A binder for this site has to reconcile greasy and charged surfaces that lie side by side. Helical leucines, a methionine and a phenylalanine offer nonpolar packing, while nearby aspartates and lysines are costly to bury without partners. The target is an HTH araC/xylS-type domain-containing protein from Bacteroidota, possibly one domain of a longer chain, and the binder is a 120-residue nanobody. Every structure and binding verdict here is a computed prediction, with no experiment behind it.

Target sequence: MTNVIEETILPTILVSDIDNAKREGIYRMSDVQLMQKVYDYILDNLDKPLPTLKELSRIFGTNEYKLKYGFKYLFKTSIYQFYNIKRLKKAHLLIQQTTIQLKEIALMFGFTTYPNFSKAFKKLFGYSPNDIKRKL

Starting nanobody: EVQLVESGGGLVQAGGSLRLSCAASGFTIRKYIMYWYRQAPGKEREWVAAIINKRQPAYADSVKGRFTISRDNSKNTVYLQMNSLKPEDTAVYYCNVAPIFDDEPAKTYWGQGTQVTVSS

Co-folded model of the target and the binder:
Amino acid sequence: MTNVIEETILPTILVSDIDNAKREGIYRMSDVQLMQKVYDYILDNLDKPLPTLKELSRIFGTNEYKLKYGFKYLFKTSIYQFYNIKRLKKAHLLIQQTTIQLKEIALMFGFTTYPNFSKAFKKLFGYSPNDIKRKL
Amino acid sequence: EVQLVESGGGLVQAGGSLRLSCAASGFTIRKYIMYWYRQAPGKEREWVAAIINKRQPAYADSVKGRFTISRDNSKNTVYLQMNSLKPEDTAVYYCNVAPIFDDEPAKTYWGQGTQVTVSS
């Protein structure tokens, strides 16, 4: 069960992944647990601009190196890519499943202008938000 | 196995209130968009409300200001508080989640529904 819905809860990092993380600059279990907290923080705050690496390091009491390389090592993507992909995928679901106006969806996920939302959306999915047939 | 069980429906006078519940099992609701839909006899199913993030709700125009969606992650349950009910709100109400995105076989999960009847 947890493996299918793992994007919203990340309960498992294999022991072998922990050992490899130590070699890649993550030195303890506390660093692994820290990256899991960063993961959850991003998912809980997709409606807000992503803080800079400097700001995130201050929030989580760590340095930018551990954040950048630790997160990418454990989750196989950068913090920015993770944030951007997840918010656009959630926006896509809302377009398909609701009658919320496209401009409102853009604002829900922290895009200040609709053109920026549409551009980012098209870059990820290959089509614009308007190209989705909406179910009622 | 994913299951959604709606409850709290019933018969109520116009202007009254009901609170619907959707108990989820087989997944943790925290990270997913949770939806309420309704379907009146002979009509198409329509979206009513969604809760997107820990505190980002959205509503169909027909229910704005009267309905409130919320979630309790500790009980793995979504709620729909329905106030100032109108006869037009009479429908079977369904809870829904779509946890699998386009890169996997699309699979939406629906509950069995709970009947809400609003008499004039």

Numbering is sequential along each chain, without an antibody scheme. In the starting model, the binder's CDR1 residues Arg30 and Lys31 form salt bridges with target Asp44 and Asp40, respectively. Binder Ile33 rests on target Leu93 and Leu94, and Ile52 in CDR2 on target Leu94, Met108 and Phe109. The binder's Tyr35, Tyr37, Trp47 and Asn96 gather around target Gln97 and the loop after it, while CDR3 reaches target Lys89. Each trial mutates the baseline, the best design up to that point.

In trial 1, p.Arg55Tyr is a predicted loss for binding. Arg55 in CDR2 sits near target Lys48, so removing its charge might seem helpful. The tyrosine finds no stable partner, however, and the pose moves, taking binder Phe101 off target Lys89. Any relief from repulsion apparently fails to compensate, and the arginine stays.

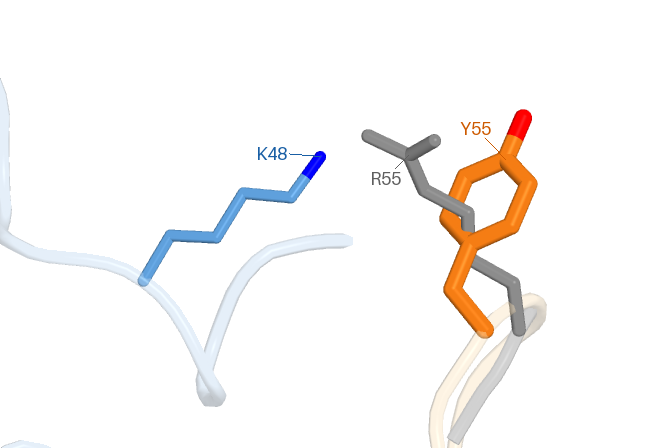
The p.Arg55Tyr mutation near target Lys48, with the old side chain gray, the new one orange and target residues blue. These views use one predicted model apiece and draw its polar contacts as dashes; some don't hold up in repeat predictions, and the text doesn't count them.

Trial 2, p.Lys54Arg + p.Ile100Arg, pushes predicted binding sharply downward. In the baseline, Lys54 in CDR2 only grazes target Asp44, and the binder's Ile100 in CDR3 grazes target Val4. The variant has no reliable pose. Such light contacts do not explain so large a drop, and neither arginine can be singled out.

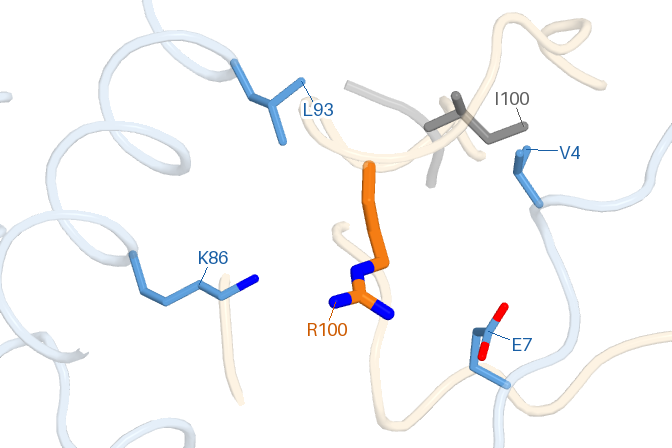
The p.Ile100Arg mutation with target Val4, Glu7, Lys86 and Leu93.

Trial 3 tests p.Lys31Tyr + p.Glu104Arg, which outperforms the baseline in predicted binding. In a shifted pose, binder Tyr31 replaces the salt bridge to target Asp40 with a hydrogen bond, adds packing on target Leu43 and keeps the backbone hydrogen bond to target Lys90. A ring with a polar tip plausibly suits this mixed patch. CDR3 position 104 has no lasting contact before or after, though a charge reversal could act at a distance. Both mutations enter the baseline.

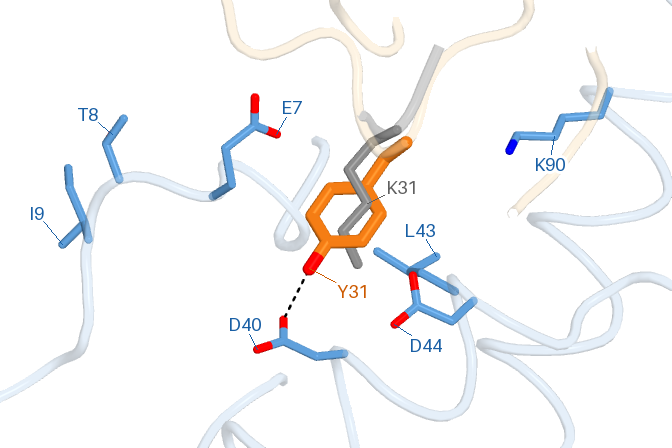
The p.Lys31Tyr mutation with target Asp40, Leu43, Asp44 and Lys90.

In trial 4, p.Arg30Asn + p.Ile33Val produces much looser predicted binding than the baseline. Asparagine cannot reproduce the salt bridge from binder Arg30 to target Asp44, and valine is a carbon shorter than Ile33, which now lies against target Lys90 and Leu94. Either change could matter, but no dependable pose emerges to tell them apart.

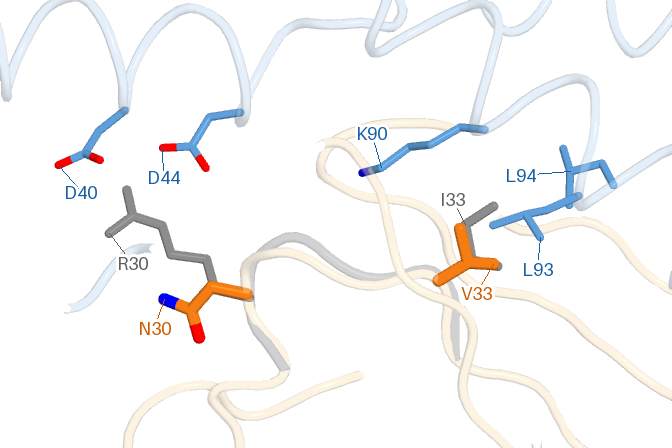
The p.Arg30Asn + p.Ile33Val variant laid onto the earlier design's pose, with target Asp40, Asp44, Lys90, Leu93 and Leu94.

Predicted binding by the p.Tyr32Leu variant, trial 5, resembles that of the baseline. Tyr32 in CDR1 only brushes target Glu7, whereas leucine packs against target Ile5, as binder Val97 now does too. These contacts with the target's N-terminal loop bring no clear benefit, so the tyrosine remains.

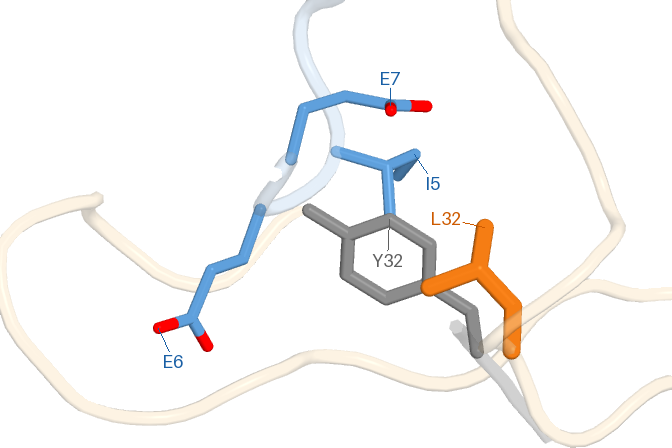
The p.Tyr32Leu mutation beside target Ile5, Glu6 and Glu7.

In trial 6, p.Asn53Val is a large predicted loss for binding. Asn53 in CDR2 lies lightly against target Leu46, Asp47, Lys90 and Phe109, and with valine the complex cannot be placed with confidence. One inference is that a side chain unable to hydrogen bond fits poorly among these partly charged neighbors.

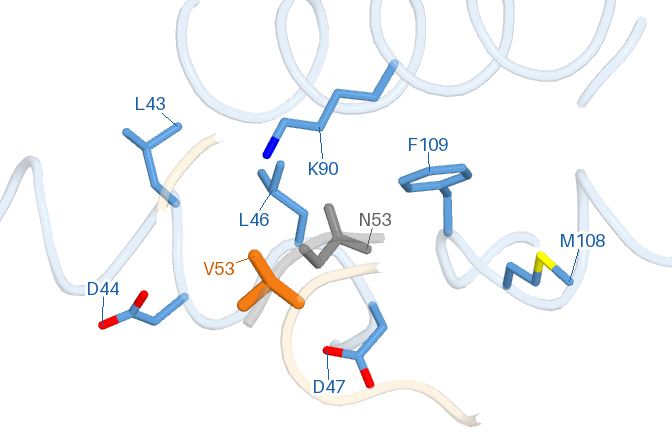
The p.Asn53Val mutation with target Asp44, Leu46, Asp47, Lys90 and Phe109.

Trial 7, p.Ile33Leu + p.Ile52Thr, sends predicted binding far downward. Binder Ile33 and Ile52 both cover target Leu94, with Ile52 extending to target Met108 and Phe109. Leucine moves a branch point, and threonine brings a smaller, polar group to a greasy surface. No trustworthy pose results, which suggests exacting packing without showing which mutation is responsible.

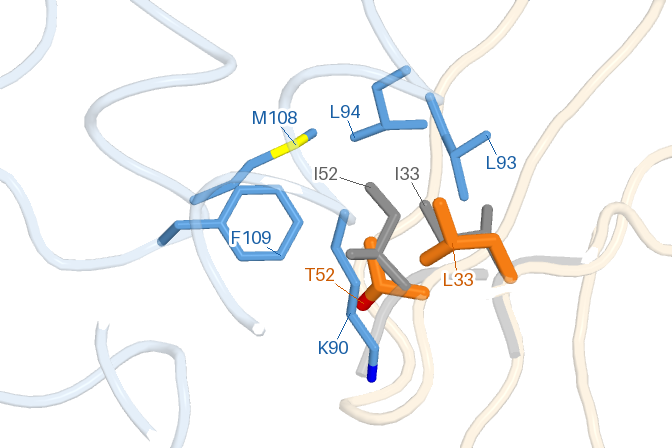
The p.Ile33Leu + p.Ile52Thr mutations with target Lys90, Leu93, Leu94, Met108 and Phe109.

Trial 8 tests p.Ile33Tyr + p.Asp102Asn, which falls far short of the baseline in predicted binding. Tyrosine adds bulk where binder Ile33 meets target Lys90 and Leu94. Asparagine neutralizes Asp102 in CDR3, which skims target Thr2, Asn3 and Lys89. The pose is again unresolved. Smaller, reshaped and larger replacements for Ile33 all accompany steep drops, hinting at a close fit, though each comes with a second mutation.

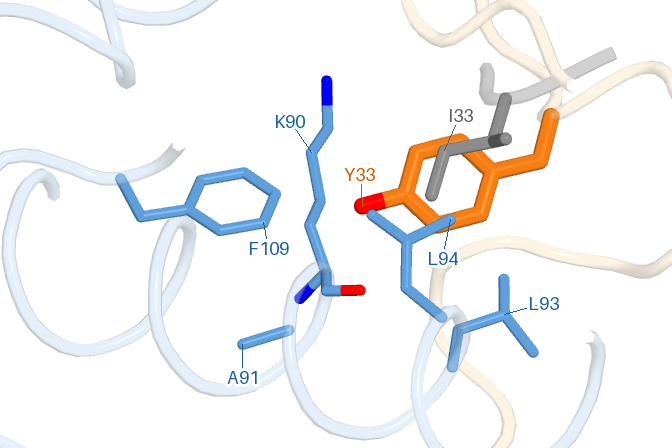
The p.Ile33Tyr mutation with target Lys90, Leu93, Leu94 and Phe109.

In trial 9, p.Asn53Thr + p.Ile100Leu produces predicted binding roughly equivalent to the baseline's. Binder Thr53 lightly touches target Leu43, Asp44 and Leu46, and position 100 has no persistent partner with either side chain. The pose moves, and binder Arg30 gains a salt bridge to target Asp40. Threonine is shaped much like valine but carries a hydroxyl, so its tolerance supports a need for polarity at 53. Neither mutation is kept.

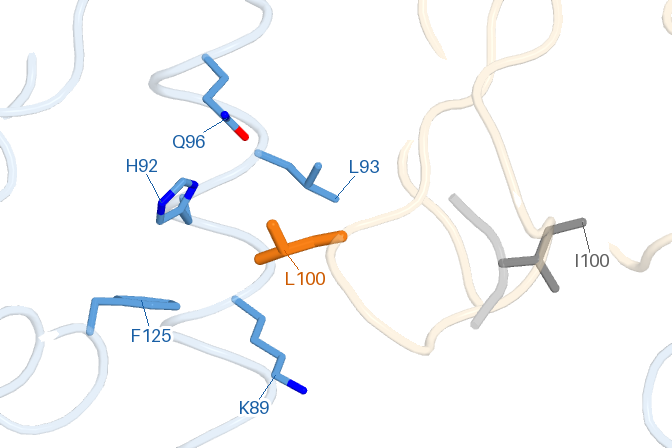
The p.Ile100Leu mutation, with the old binder laid onto the new pose, near target Lys89, His92, Leu93 and Phe125.

Predicted binding by the p.Phe101Glu variant, trial 10, surpasses that of the baseline. Phe101 in CDR3 rests against target Glu6, while the glutamate, in a shifted pose, just reaches target Lys89. That slight contact hardly explains the gain, although an acid may well suit the lysine-rich helix. Glu101 joins the baseline.

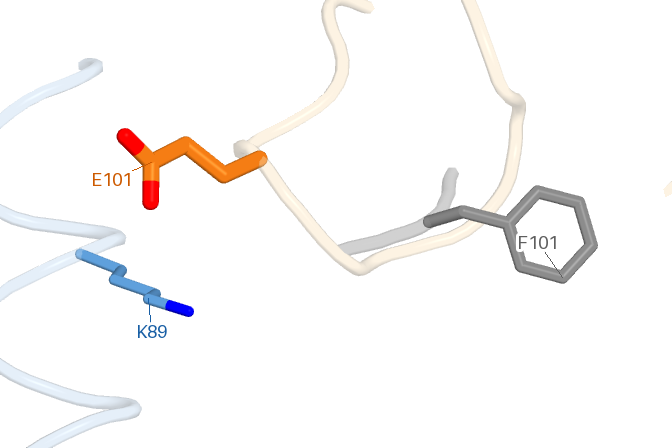
The p.Phe101Glu mutation near target Lys89, with the old binder laid onto the new pose.

In trial 11, p.Gln56Gly + p.Asp102Glu is a predicted loss for binding. Gln56 in CDR2 packs against target Asp47 and Met108 and hydrogen bonds to the Met108 backbone, and glycine keeps none of this. Binder Asp102 now has a salt bridge to target Lys89, which the longer glutamate loses. As the pose shifts, binder Arg55 releases target Asn45. New packing by binder Pro99 on target Leu93 apparently does not cover these losses.

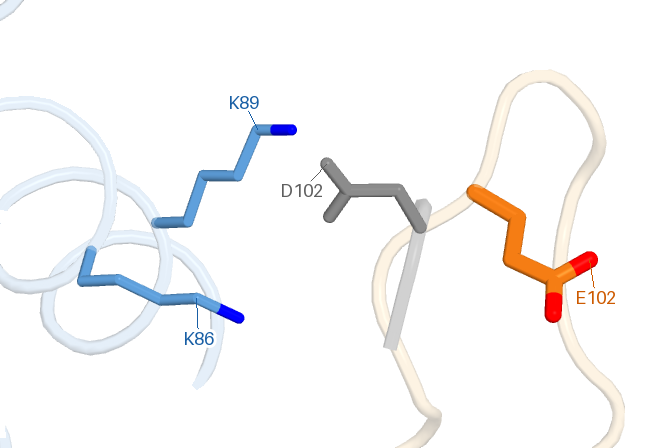
The p.Asp102Glu mutation near target Lys86 and Lys89.

Trial 12, p.Tyr35Leu + p.Asp103Trp, drives predicted binding steeply downward. Tyr35 in CDR1 spans target Leu94, Gln97 and Thr98, but leucine only skims the latter pair, and binder Asn96 loses its hydrogen bond to target Gln97. In CDR3, Trp103 packs on target Phe125 where the aspartate had no regular contact, and Ala98 meets target Leu93. The weakened hold on Gln97 is a plausible cause, though the tryptophan may contribute.

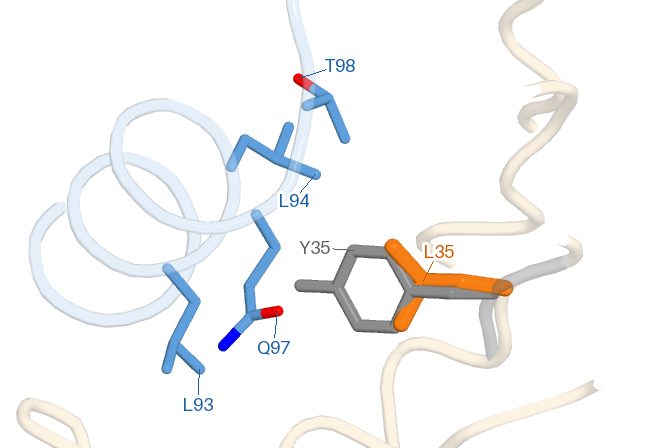
The p.Tyr35Leu mutation with target Leu93, Leu94, Gln97 and Thr98.

Trial 13 tests p.Gln56Leu + p.Ile100His, which outperforms the baseline in predicted binding. Binder Leu56 keeps the packing on target Asp47 and Met108 while giving up the hydrogen bond. His100 brushes target Val4 and Leu93, where isoleucine brushed Lys86, Lys89 and Leu93. Elsewhere, binder Tyr31 gains packing on target Tyr39, Ile52 on target Met108, and Asn53 hydrogen bonds to the target's Asp44 backbone. Leucine beside methionine may help seat CDR2, but the credit belongs to the pair, and both are carried forward.

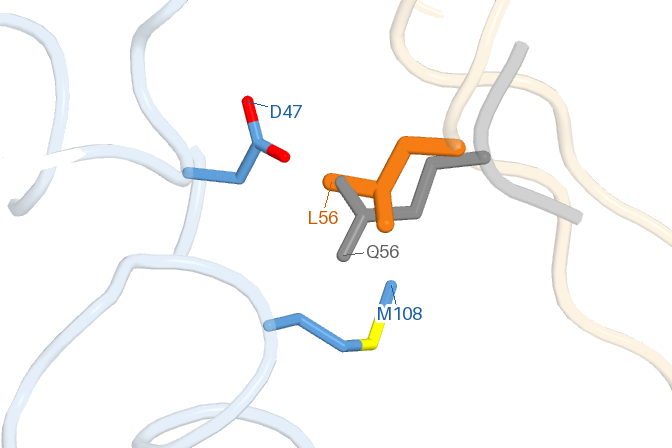
The p.Gln56Leu mutation with target Asp47 and Met108.

In trial 14, p.Tyr31Phe + p.Tyr32Trp produces about the same predicted binding as the baseline. Binder Phe31 loses the hydrogen bond to target Asp40 but packs against Asp40, Leu43 and Asp44 and still bonds to Lys90 through the backbone. Trp32 gives up the tyrosine's contacts with target Ile5 and Glu6 and only grazes Lys90. In the shifted pose, binder Asn53 gains a hydrogen bond to target Asp47, while Arg30 loses its salt bridge to target Asp40. The exchanges seem to balance, and both tyrosines stay.

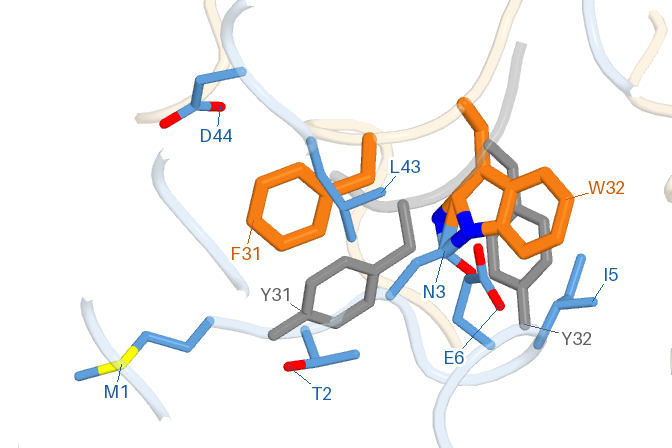
The p.Tyr31Phe + p.Tyr32Trp mutations with target Ile5, Glu6, Leu43 and Asp44.

Predicted binding by the p.Gly26Ser + p.Tyr35Arg variant, trial 15, trails that of the baseline by a wide margin. In CDR1, Ser26 loses the glycine's faint contact with target Met1. Arg35 packs against and hydrogen bonds to target Gln97 but leaves Thr98, and the pose moves. Binder Asn96 again loses its bond to Gln97, as it does with Leu35. The tyrosine may therefore organize this region, although neither replacement is tested alone.

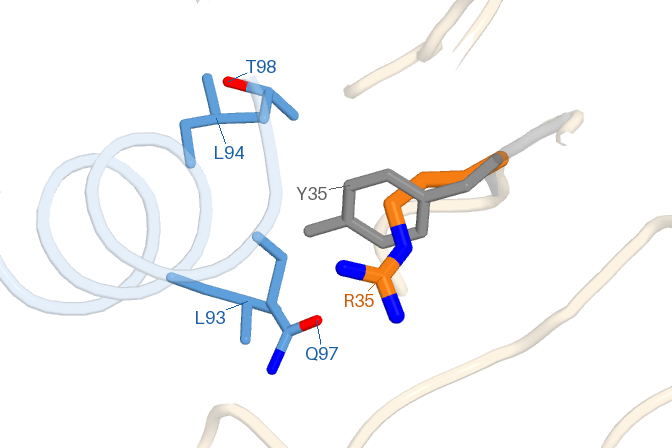
The p.Tyr35Arg mutation with target Leu93, Leu94, Gln97 and Thr98.

In trial 16, p.Leu56Phe is a predicted loss for binding. The ring still meets target Met108 but loses Asp47. Nearby, binder Ile52 comes off target Met108 and Asn53 stops packing on target Asp44. Phenylalanine may be too bulky to let its CDR2 neighbors settle, so leucine remains.

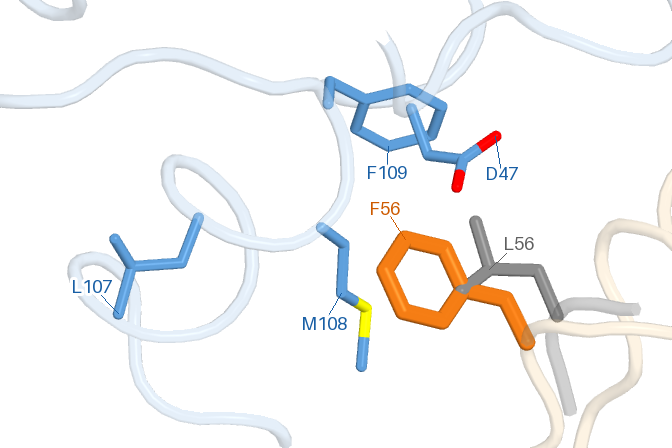
The p.Leu56Phe mutation with target Asp47, Leu107, Met108 and Phe109.

Trial 17, p.Thr28Arg, leaves predicted binding essentially where it is. Thr28 in CDR1 has no consistent partner, and arginine forms a salt bridge with target Glu7. Meanwhile, binder Pro99 leaves target Ile5, and Glu101 loses the salt bridge it has to target Lys90 in this baseline. One ion pair seems to be traded for another, and the mutation is dropped.

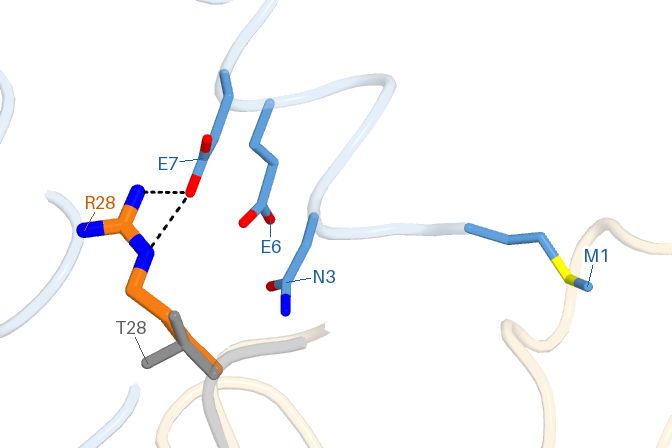
The p.Thr28Arg mutation with target Met1, Asn3, Glu6 and Glu7.

The best design overall is the baseline from trial 13, carrying p.Lys31Tyr + p.Gln56Leu + p.Ile100His + p.Phe101Glu + p.Glu104Arg. Its predicted binding is far better than the starting nanobody's, and its interface is modelled with confidence.

Final nanobody: EVQLVESGGGLVQAGGSLRLSCAASGFTIRYYIMYWYRQAPGKEREWVAAIINKRLPAYADSVKGRFTISRDNSKNTVYLQMNSLKPEDTAVYYCNVAPHEDDRPAKTYWGQGTQVTVSS

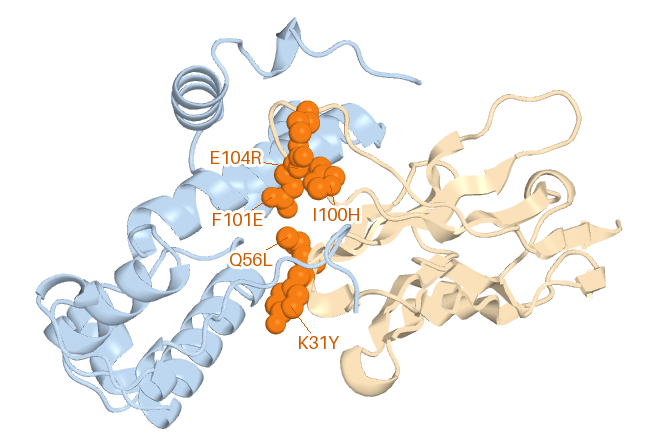
The final complex, with the target pale blue, the binder pale orange and side chains that differ from the start shown as orange spheres.

The predictions favor a binder with closely fitted aliphatic side chains at the center: Ile33 and Ile52 over target Leu94, and Leu56 beside target Met108. They favor keeping Tyr35, with Tyr37 and Asn96 hydrogen bonding to target Gln97 and Trp47 covering the following loop. Along the target's acidic edge, the favored arrangement has Arg30 pairing with Asp40 and Asp44, an aromatic ring at binder position 31 over Leu43, a small polar residue at 53, and Arg55 pairing with Asp47. The target's basic helix is best met by acids, with binder Glu101 bridging to Lys86 and Lys90, and Asp102 to Lys89.

The models argue against valine at binder position 53, tyrosine at 55 and phenylalanine at 56. On the weaker evidence of paired mutations, they also discourage replacing Ile33, Tyr35 or Ile52. Positions 28 and 32 are more forgiving, but their new contacts with the target's N-terminal loop bring no clear predicted gain.